Shaping a minibinder against RaiA

The target is the ribosome-associated translation inhibitor RaiA from a candidate division TA06 bacterium: MKNKLELTARHFDLTDNIRDFVEKKLTKFDKHNKYIINMRMVLEQENNRNHVELTIKTRDTIFSSKDEGYDLYISIDNVVDKMHSQLFKHRELFETRRKSS

The starting design is a 70-residue minibinder: DLAELRAEIRRAAKEILSRPEADLQAAMQDFSERYYPFFADLDDDDSPEAREIKRLFKRYSREFNRRAEQ

The predicted pose of the binder on its target:
């Protein structure tokens, strides 16, 4: 899954801690690997305010989620949770390989 | 263990939210840096304790954001 991730940081340096956190959070999408074409996360910081946007391109459509706040890690977690909810609601686009868990 | 982690998170968050606004952002950043490894590991944990930890962490972060916007 991480080989499909394009992670971009604007106006600040992307640290290993941030990259590791993003990659770890995105493992929840590993079950959709065959359906997902790529994932792009953009992290932007201005005046200590962070904007995070996650875009997942699939074979059928493009999903997007965003969040902003003063804690980058929480904004990353929020966009991932929002994305997971969107993909779950659209489950007819994914063949569910896992039992409810 | 998770009960101790939950208590530590609750105590640290209450202390952070009692600070003057000028100190709040730095304190919240340190809080997140300290706990983010545990938070990420809890994604696969369906226990009530893990869900409460995630909920507490997000609740305190929302309160922080609200105060920082002022």
């Amino acid at each position: 899954m991480k080989n499909k991730l394009e992670l971009t940081a604007r106006h600040f340096d992307l640290t290993d801690n941030i990259r590791d956190f993003v990659e770890k959070k995105l493992t929840k999408f590993d079950k959709h690997n065959k359906y997902i074409i790529n994932m792009r996360m953009v992290l932007e910081q201005e005046n200590n305010r962070n904007h995070v946007e996650l875009t997942i391109k699939t074979r059928d459509t493009i999903f997007s989620s965003k969040d902003e706040g003063y804690d980058l890690y929480i904004s990353i977690d929020n966009v991932v949770d929002k994305m997971h909810s969107q993909l779950f609601k659209h489950r007819e686009l994914f063949e569910t390989r896992r039992k409810s868990s | 263990d998770l009960a101790e982690l939950r208590a530590e998170i609750r105590r640290a968050a209450k202390e952070i939210l009692s600070r003057p606004e000028a100190d709040l952002q730095a304190a919240m950043q340190d809080f997140s840096e300290r706990y983010y490894p545990f938070f990420a590991d809890l994604d696969d944990d369906d226990s009530p304790e893990a869900r409460e930890i995630k909920r507490l962490f997000k609740r305190y972060s929302r309160e922080f954001n609200r105060r920082a916007e002022q």

The site on the target includes helical residues Asn17, Phe21, Lys24, Lys25, Tyr73, Ile74, Asp77, Asn78 and Asp81, strand residues Arg49, Asp67, Glu68 and Gly69, and loop residues Asn48, Tyr70 and Asp71. The binder meets it with its second and third helices. All structures and binding effects here come from computation, not laboratory measurement. Each step mutates the current lead, initially the starting design.

Does Glu33Phe improve or worsen predicted binding? It worsens it. The binder's Glu33, in helix 2, lies against target Tyr73 and hydrogen-bonds to it. Phenylalanine cannot make that bond, which may matter, but the variant has no reliable placement on the target, so its contacts cannot confirm the cause.

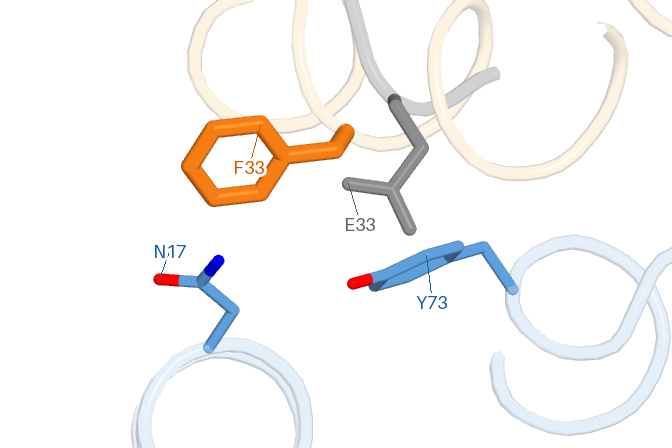
Glu33Phe beside target Asn17 and Tyr73, with the old side chain gray, the new one orange and target residues blue. Only one of the repeated predictions is pictured each time, with dashes for its possible hydrogen bonds; the text counts only contacts that most of the models share.

Is the variant with Ser32Glu, Glu33Gly, Tyr36Phe and Glu69Pro predicted to be better, worse or tied? Worse, and its pose is uncertain. In the lead, Ser32, Glu33 and Tyr36 hydrogen-bond to target Asp71, Tyr73 and the Asn17 backbone, respectively, while Glu69 pairs with target Arg49. The mutations put an acid near Asp71 and remove the other three polar groups. Glycine and proline also tend to destabilize helices, but no single cause can be separated out.

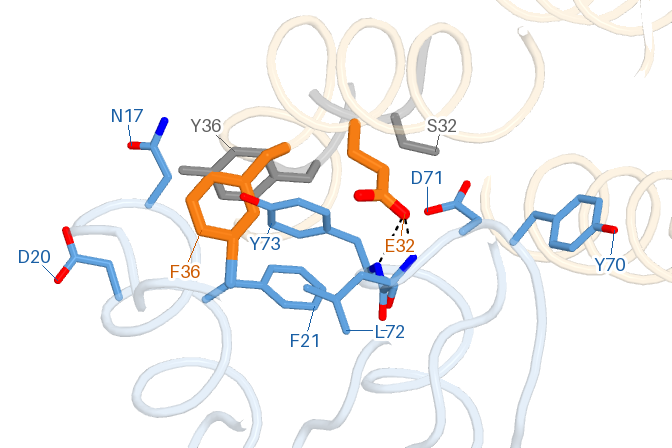
Tyr36Phe and Ser32Glu with target Asn17, Phe21, Asp71 and Tyr73.

Is the variant with Pro37Glu, Asp46Met, Phe57Val and Asn65Met expected to bind more tightly than the current lead? No, predicted binding is weaker, with no dependable pose. Pro37 and Asp46 have no lasting target contacts. In helix 3, Phe57 rests on target Ile74 and Asn65 hydrogen-bonds to the backbone of target Tyr70. Valine's shorter reach or the loss of the amide could contribute.

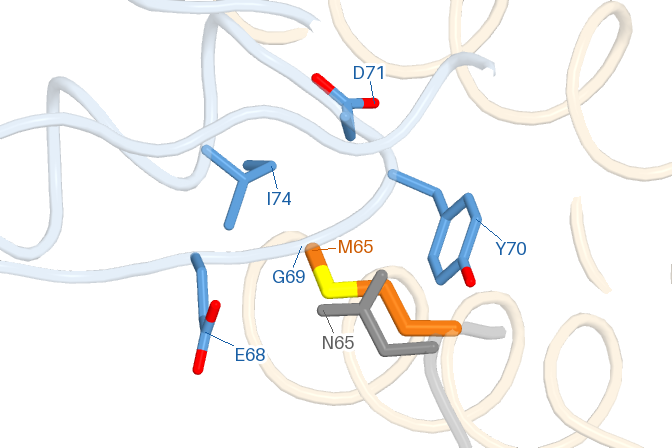
Asn65Met near target Gly69, Tyr70 and Ile74, with the variant superimposed on the earlier pose.

Which is predicted to bind more strongly, Tyr36His or the current lead? Neither; they look equivalent. Histidine keeps tyrosine's contacts with target Phe21 and Tyr73 but lets go of Asn17, and binder Lys54 gains a salt bridge to target Asp77. The bond to Asn17 seems dispensable, or else its loss is offset.

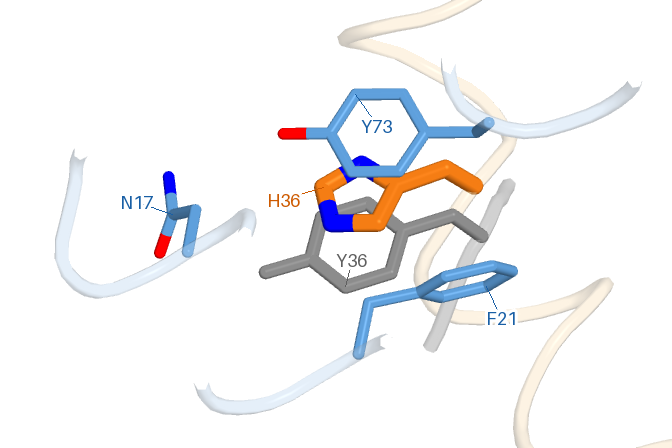
Tyr36His with target Asn17, Phe21 and Tyr73.

Does Gln29Leu help or hurt predicted binding? Neither; it looks neutral. Gln29, in helix 2, only grazes target Tyr70 and Tyr73, and leucine makes no consistent contact. A hydrophobic side chain presumably gains little without a surface to bury it against.

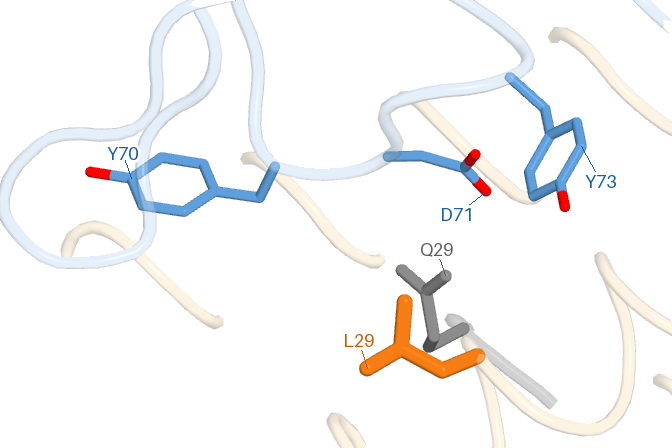
Gln29Leu near target Tyr70, Asp71 and Tyr73.

Better, worse or tie: what is predicted for Ala40Gln, Asp46Leu, Asn65Leu and Glu69Leu together? Worse, and the binder cannot be placed with confidence. The lead's small Ala40 sits against target Phe21 and Lys24, so glutamine needs more room there. Leucines at 65 and 69 can supply neither the hydrogen bond to target Tyr70 nor the salt bridge to Arg49, though which change matters is unresolved.

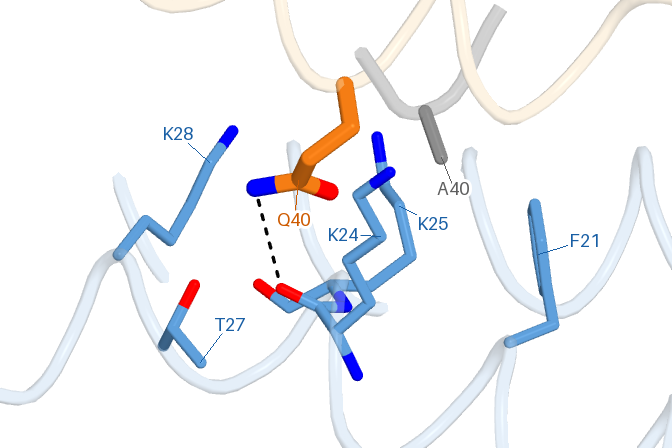
Ala40Gln with target Phe21, Lys24 and Lys25.

Does Tyr36Ser bind more tightly than the current lead in the prediction? No, it is essentially unchanged. Serine still touches target Phe21 and Tyr73 but not Asn17. Binder Glu33 also loses its hydrogen bond to target Tyr73, and binder Asp43 its close packing with target Lys25. Together with the histidine result, this suggests that the pose does not depend on a large ring at 36.

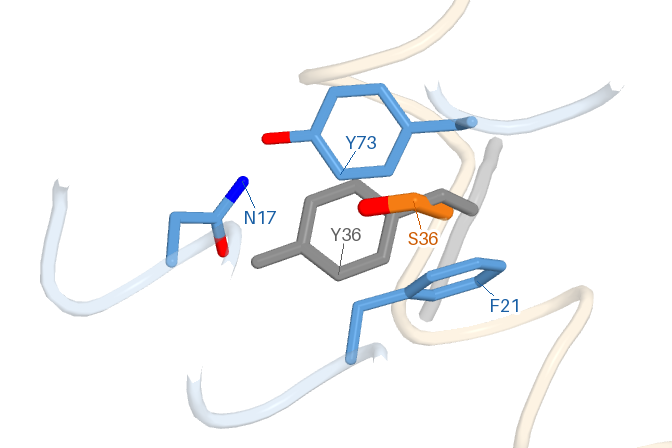
Tyr36Ser with target Asn17, Phe21 and Tyr73.

Between the current lead and the variant with Phe39Tyr, Lys54Ile, Phe57Leu and Lys58Tyr, which has stronger predicted binding? The current lead; the variant's position is poorly defined. Lys54Ile removes a positive charge near target Lys25, which might help. However, Lys58Tyr gives up salt bridges to target Asp77 and Asp81, a plausible cost. The rings at 39 and 57, which touch target Asp77 and Ile74, change at the same time.

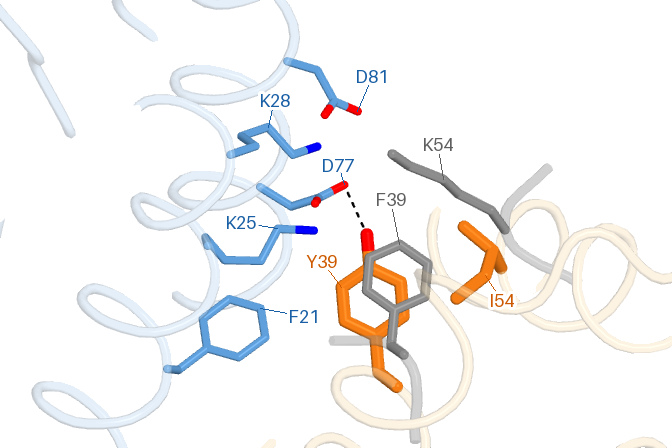
Phe39Tyr and Lys54Ile with target Phe21, Lys25, Asp77 and Asp81.

Do Tyr36Phe, Phe39Tyr, Asp43Leu and Phe57Tyr together improve or worsen predicted binding? They worsen it, leaving no trustworthy pose. The binder's Asp43 lies near the like-charged target Asp77 but forms a salt bridge with target Lys25, which leucine cannot do. The hydroxyls added at 39 and 57 could also be costly if buried without partners.

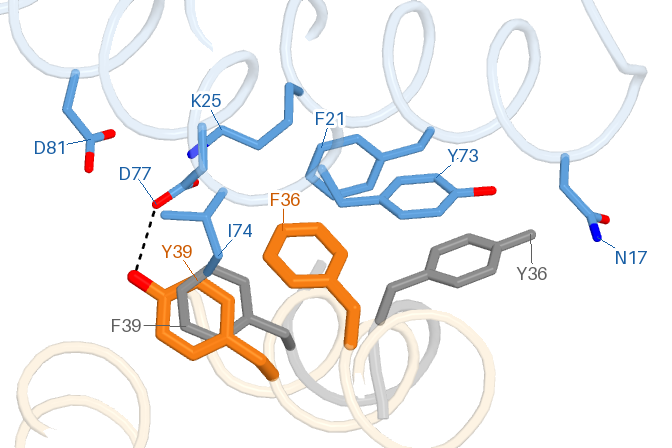
Tyr36Phe and Phe39Tyr with target Phe21, Tyr73, Ile74 and Asp77.

Is the prediction for Tyr36Glu, Asp41Glu, Lys58Glu and Asn65Gln better, worse or a tie? Worse, with the binding position in doubt. Lys58Glu reverses the charge facing target Asp77 and Asp81, making repulsion a likely contributor. Position 36 also brings a charge to an aromatic patch, while the partners of target Lys24 and Tyr70, at 41 and 65, each grow longer.

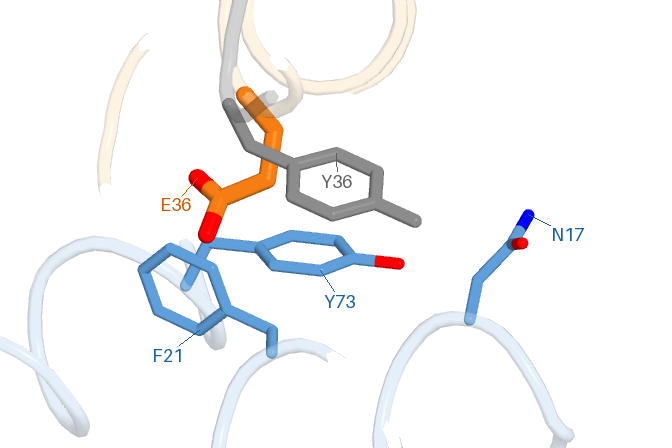
Tyr36Glu near target Asn17, Phe21 and Tyr73, with the variant overlaid on the earlier pose.

Should Tyr36Val, Phe39Tyr, Phe57Tyr and Lys58Ser give tighter binding than the current lead? No, the prediction is weaker, and no clear pose emerges. Serine at 58 has neither the charge nor the reach to pair with target Asp77 and Asp81. Phe39Tyr and Phe57Tyr recur from other weaker variants, however, so the lysine's loss cannot take all the blame.

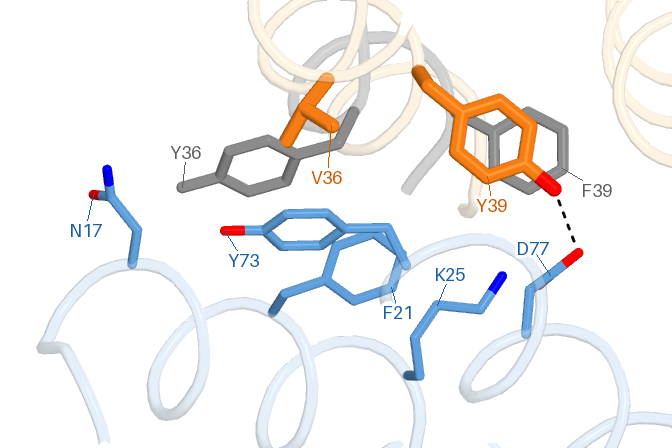
Tyr36Val and Phe39Tyr with target Phe21, Tyr73 and Asp77.

Which is expected to bind more strongly, Met28Ile or the current lead? The variant, by a large margin. The binder's Met28, in helix 2, only brushes target Asp71, whereas isoleucine settles against both Tyr70 and Asp71. Binder Ser32 now rests against Asp71 too, Phe39 gains contact with target Ile74 as Phe57 loses it, and Lys54 pairs with target Asp77. The stiffer, branched side chain probably seats the helix better on this loop. Met28Ile is carried forward into the new lead.

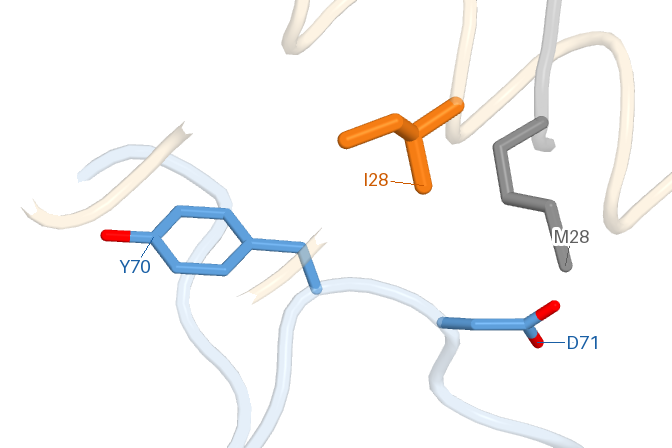
Met28Ile with target Tyr70 and Asp71.

Do Phe39Met, Ala40Pro, Asp41Tyr and Asp44Tyr improve or worsen predicted binding? They worsen it greatly. Met39 keeps contact with target Asp77 but loses Phe21 and Ile74, and the tyrosines abolish the salt bridges from 41 and 44 to target Lys24. Binder Ile28 leaves target Tyr70, and binder Gln25 leaves target Asn48. There are gains: Pro40 adds contact with target Lys24 and Lys25, Tyr44 hydrogen-bonds to target Thr27 and Lys28, and Asp43 pairs with that Lys28. These peripheral contacts apparently cannot replace the central packing and lost charge pairs.

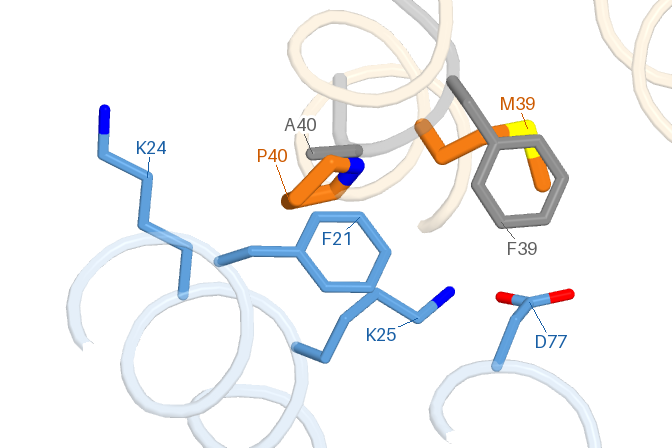
Phe39Met and Ala40Pro with target Phe21, Lys24, Lys25 and Asp77, with the earlier binder superimposed on the variant's pose.

Better, worse or tie: how do Tyr36Phe, Ala40Lys, Ser61Asp and Asn65Val fare together in the prediction? Better. The binder shifts, and position 36 moves from target Asn17, Phe21 and Tyr73 to Tyr70, Asp71 and Ile74. Lys40 reaches both target Phe21 and Tyr73, where alanine touches only Phe21. Asn65's hydrogen bond to the target Tyr70 backbone gives way to one from Asp61, despite the nearby target Asp67, and Val65 lies against Tyr70. Binder Phe39 gains target Tyr73, Asp43 gains Phe21 and Lys24, and Gln25 largely disengages.

The gain plausibly comes from this repacking, but no single mutation can be credited; Tyr36Phe also appears in weaker variants. All four mutations join Ile28 in the current lead.

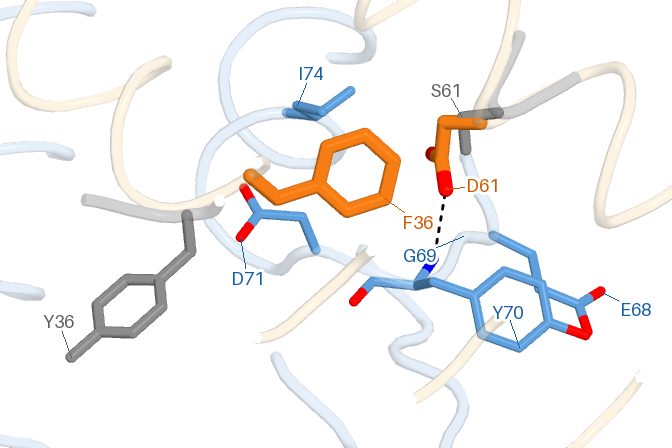
Tyr36Phe and Ser61Asp with target Gly69, Tyr70, Asp71 and Ile74, with the earlier binder overlaid on the variant's pose.

Is the variant with Gln29Arg, Lys40Glu, Asp43His and Phe57Trp predicted to bind more tightly than the current lead? No, it is far weaker and has no credible pose. Gln29 and Phe57 scarcely reach the target, and both grow bulkier. Lys40Glu sets a shorter, acidic side chain by target Phe21 and Tyr73, while Asp43His removes the acid paired with target Lys24 and Lys25. These last two are the likelier causes, though neither is tested alone.

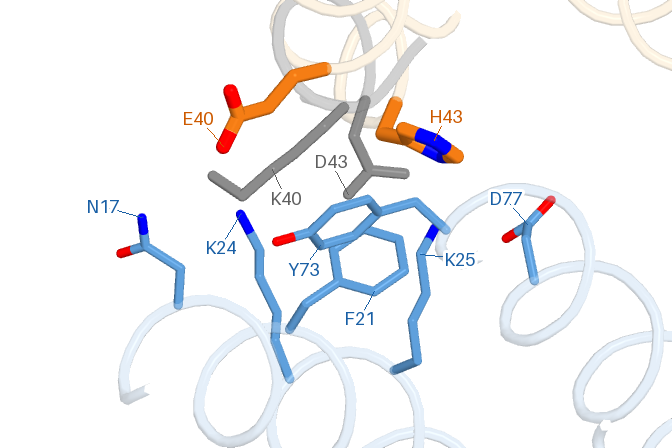
Asp43His and Lys40Glu with target Phe21, Lys24, Lys25 and Tyr73.

Which has stronger predicted binding, Gln25Met or the current lead? Neither; they look equivalent. In binder helix 2, methionine turns a glancing touch on target Tyr70 into closer packing. The contacts do not explain why this brings no gain, and the mutation is not kept.

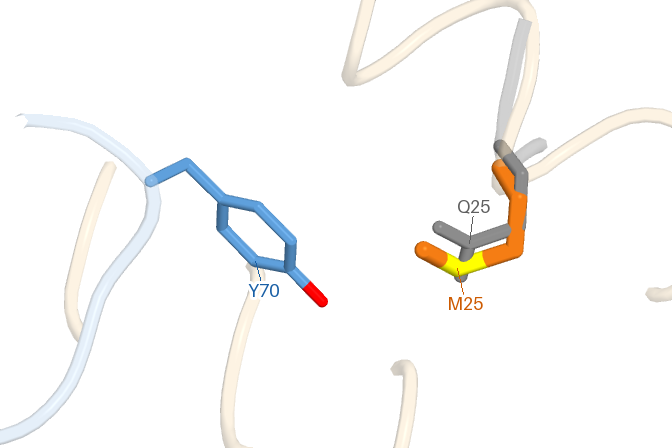
Gln25Met beside target Tyr70.

The best design carries Met28Ile, Tyr36Phe, Ala40Lys, Ser61Asp and Asn65Val. It is predicted to bind far better than the start, with a confidently modelled interface: DLAELRAEIRRAAKEILSRPEADLQAAIQDFSERYFPFFKDLDDDDSPEAREIKRLFKRYDREFVRRAEQ

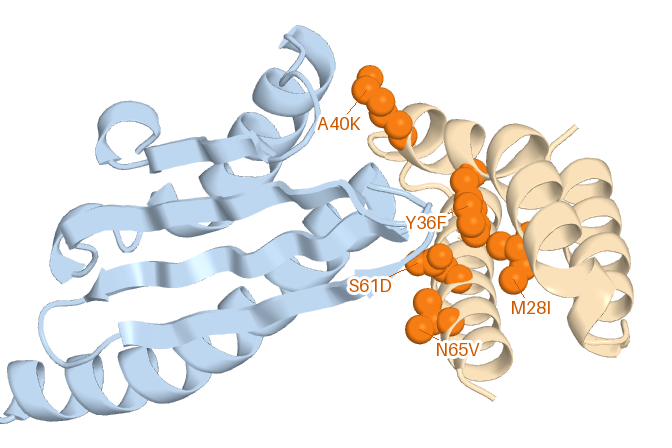
The final complex, with the target pale blue, the binder pale orange and side chains that differ from the start shown as orange spheres.

The predictions favor hydrophobic packing around target Tyr70, supplied by binder Ile28, Phe36, Phe64 and Val65. The branched residue at 28 has the clearest support, since it helps on its own. Beside these, the favored design has Phe39 against target Tyr73, Ile74 and Asp77, a long lysine at 40 across Phe21 and Tyr73, and a polar residue at 61 bonding to the Tyr70 backbone. Its flanks match the target's charges, with acids at 43 and 44 facing the Lys24 and Lys25 patch, and Lys58 engaging Asp77, Asn78 and Asp81.

The predictions discourage putting phenylalanine in place of Glu33 in the starting pose. They also argue against removing the flanking charge pairs or replacing Phe39, although that evidence comes only from combined mutations. Adding a hydrophobic side chain at the margins, at 25 or 29, brings no predicted benefit.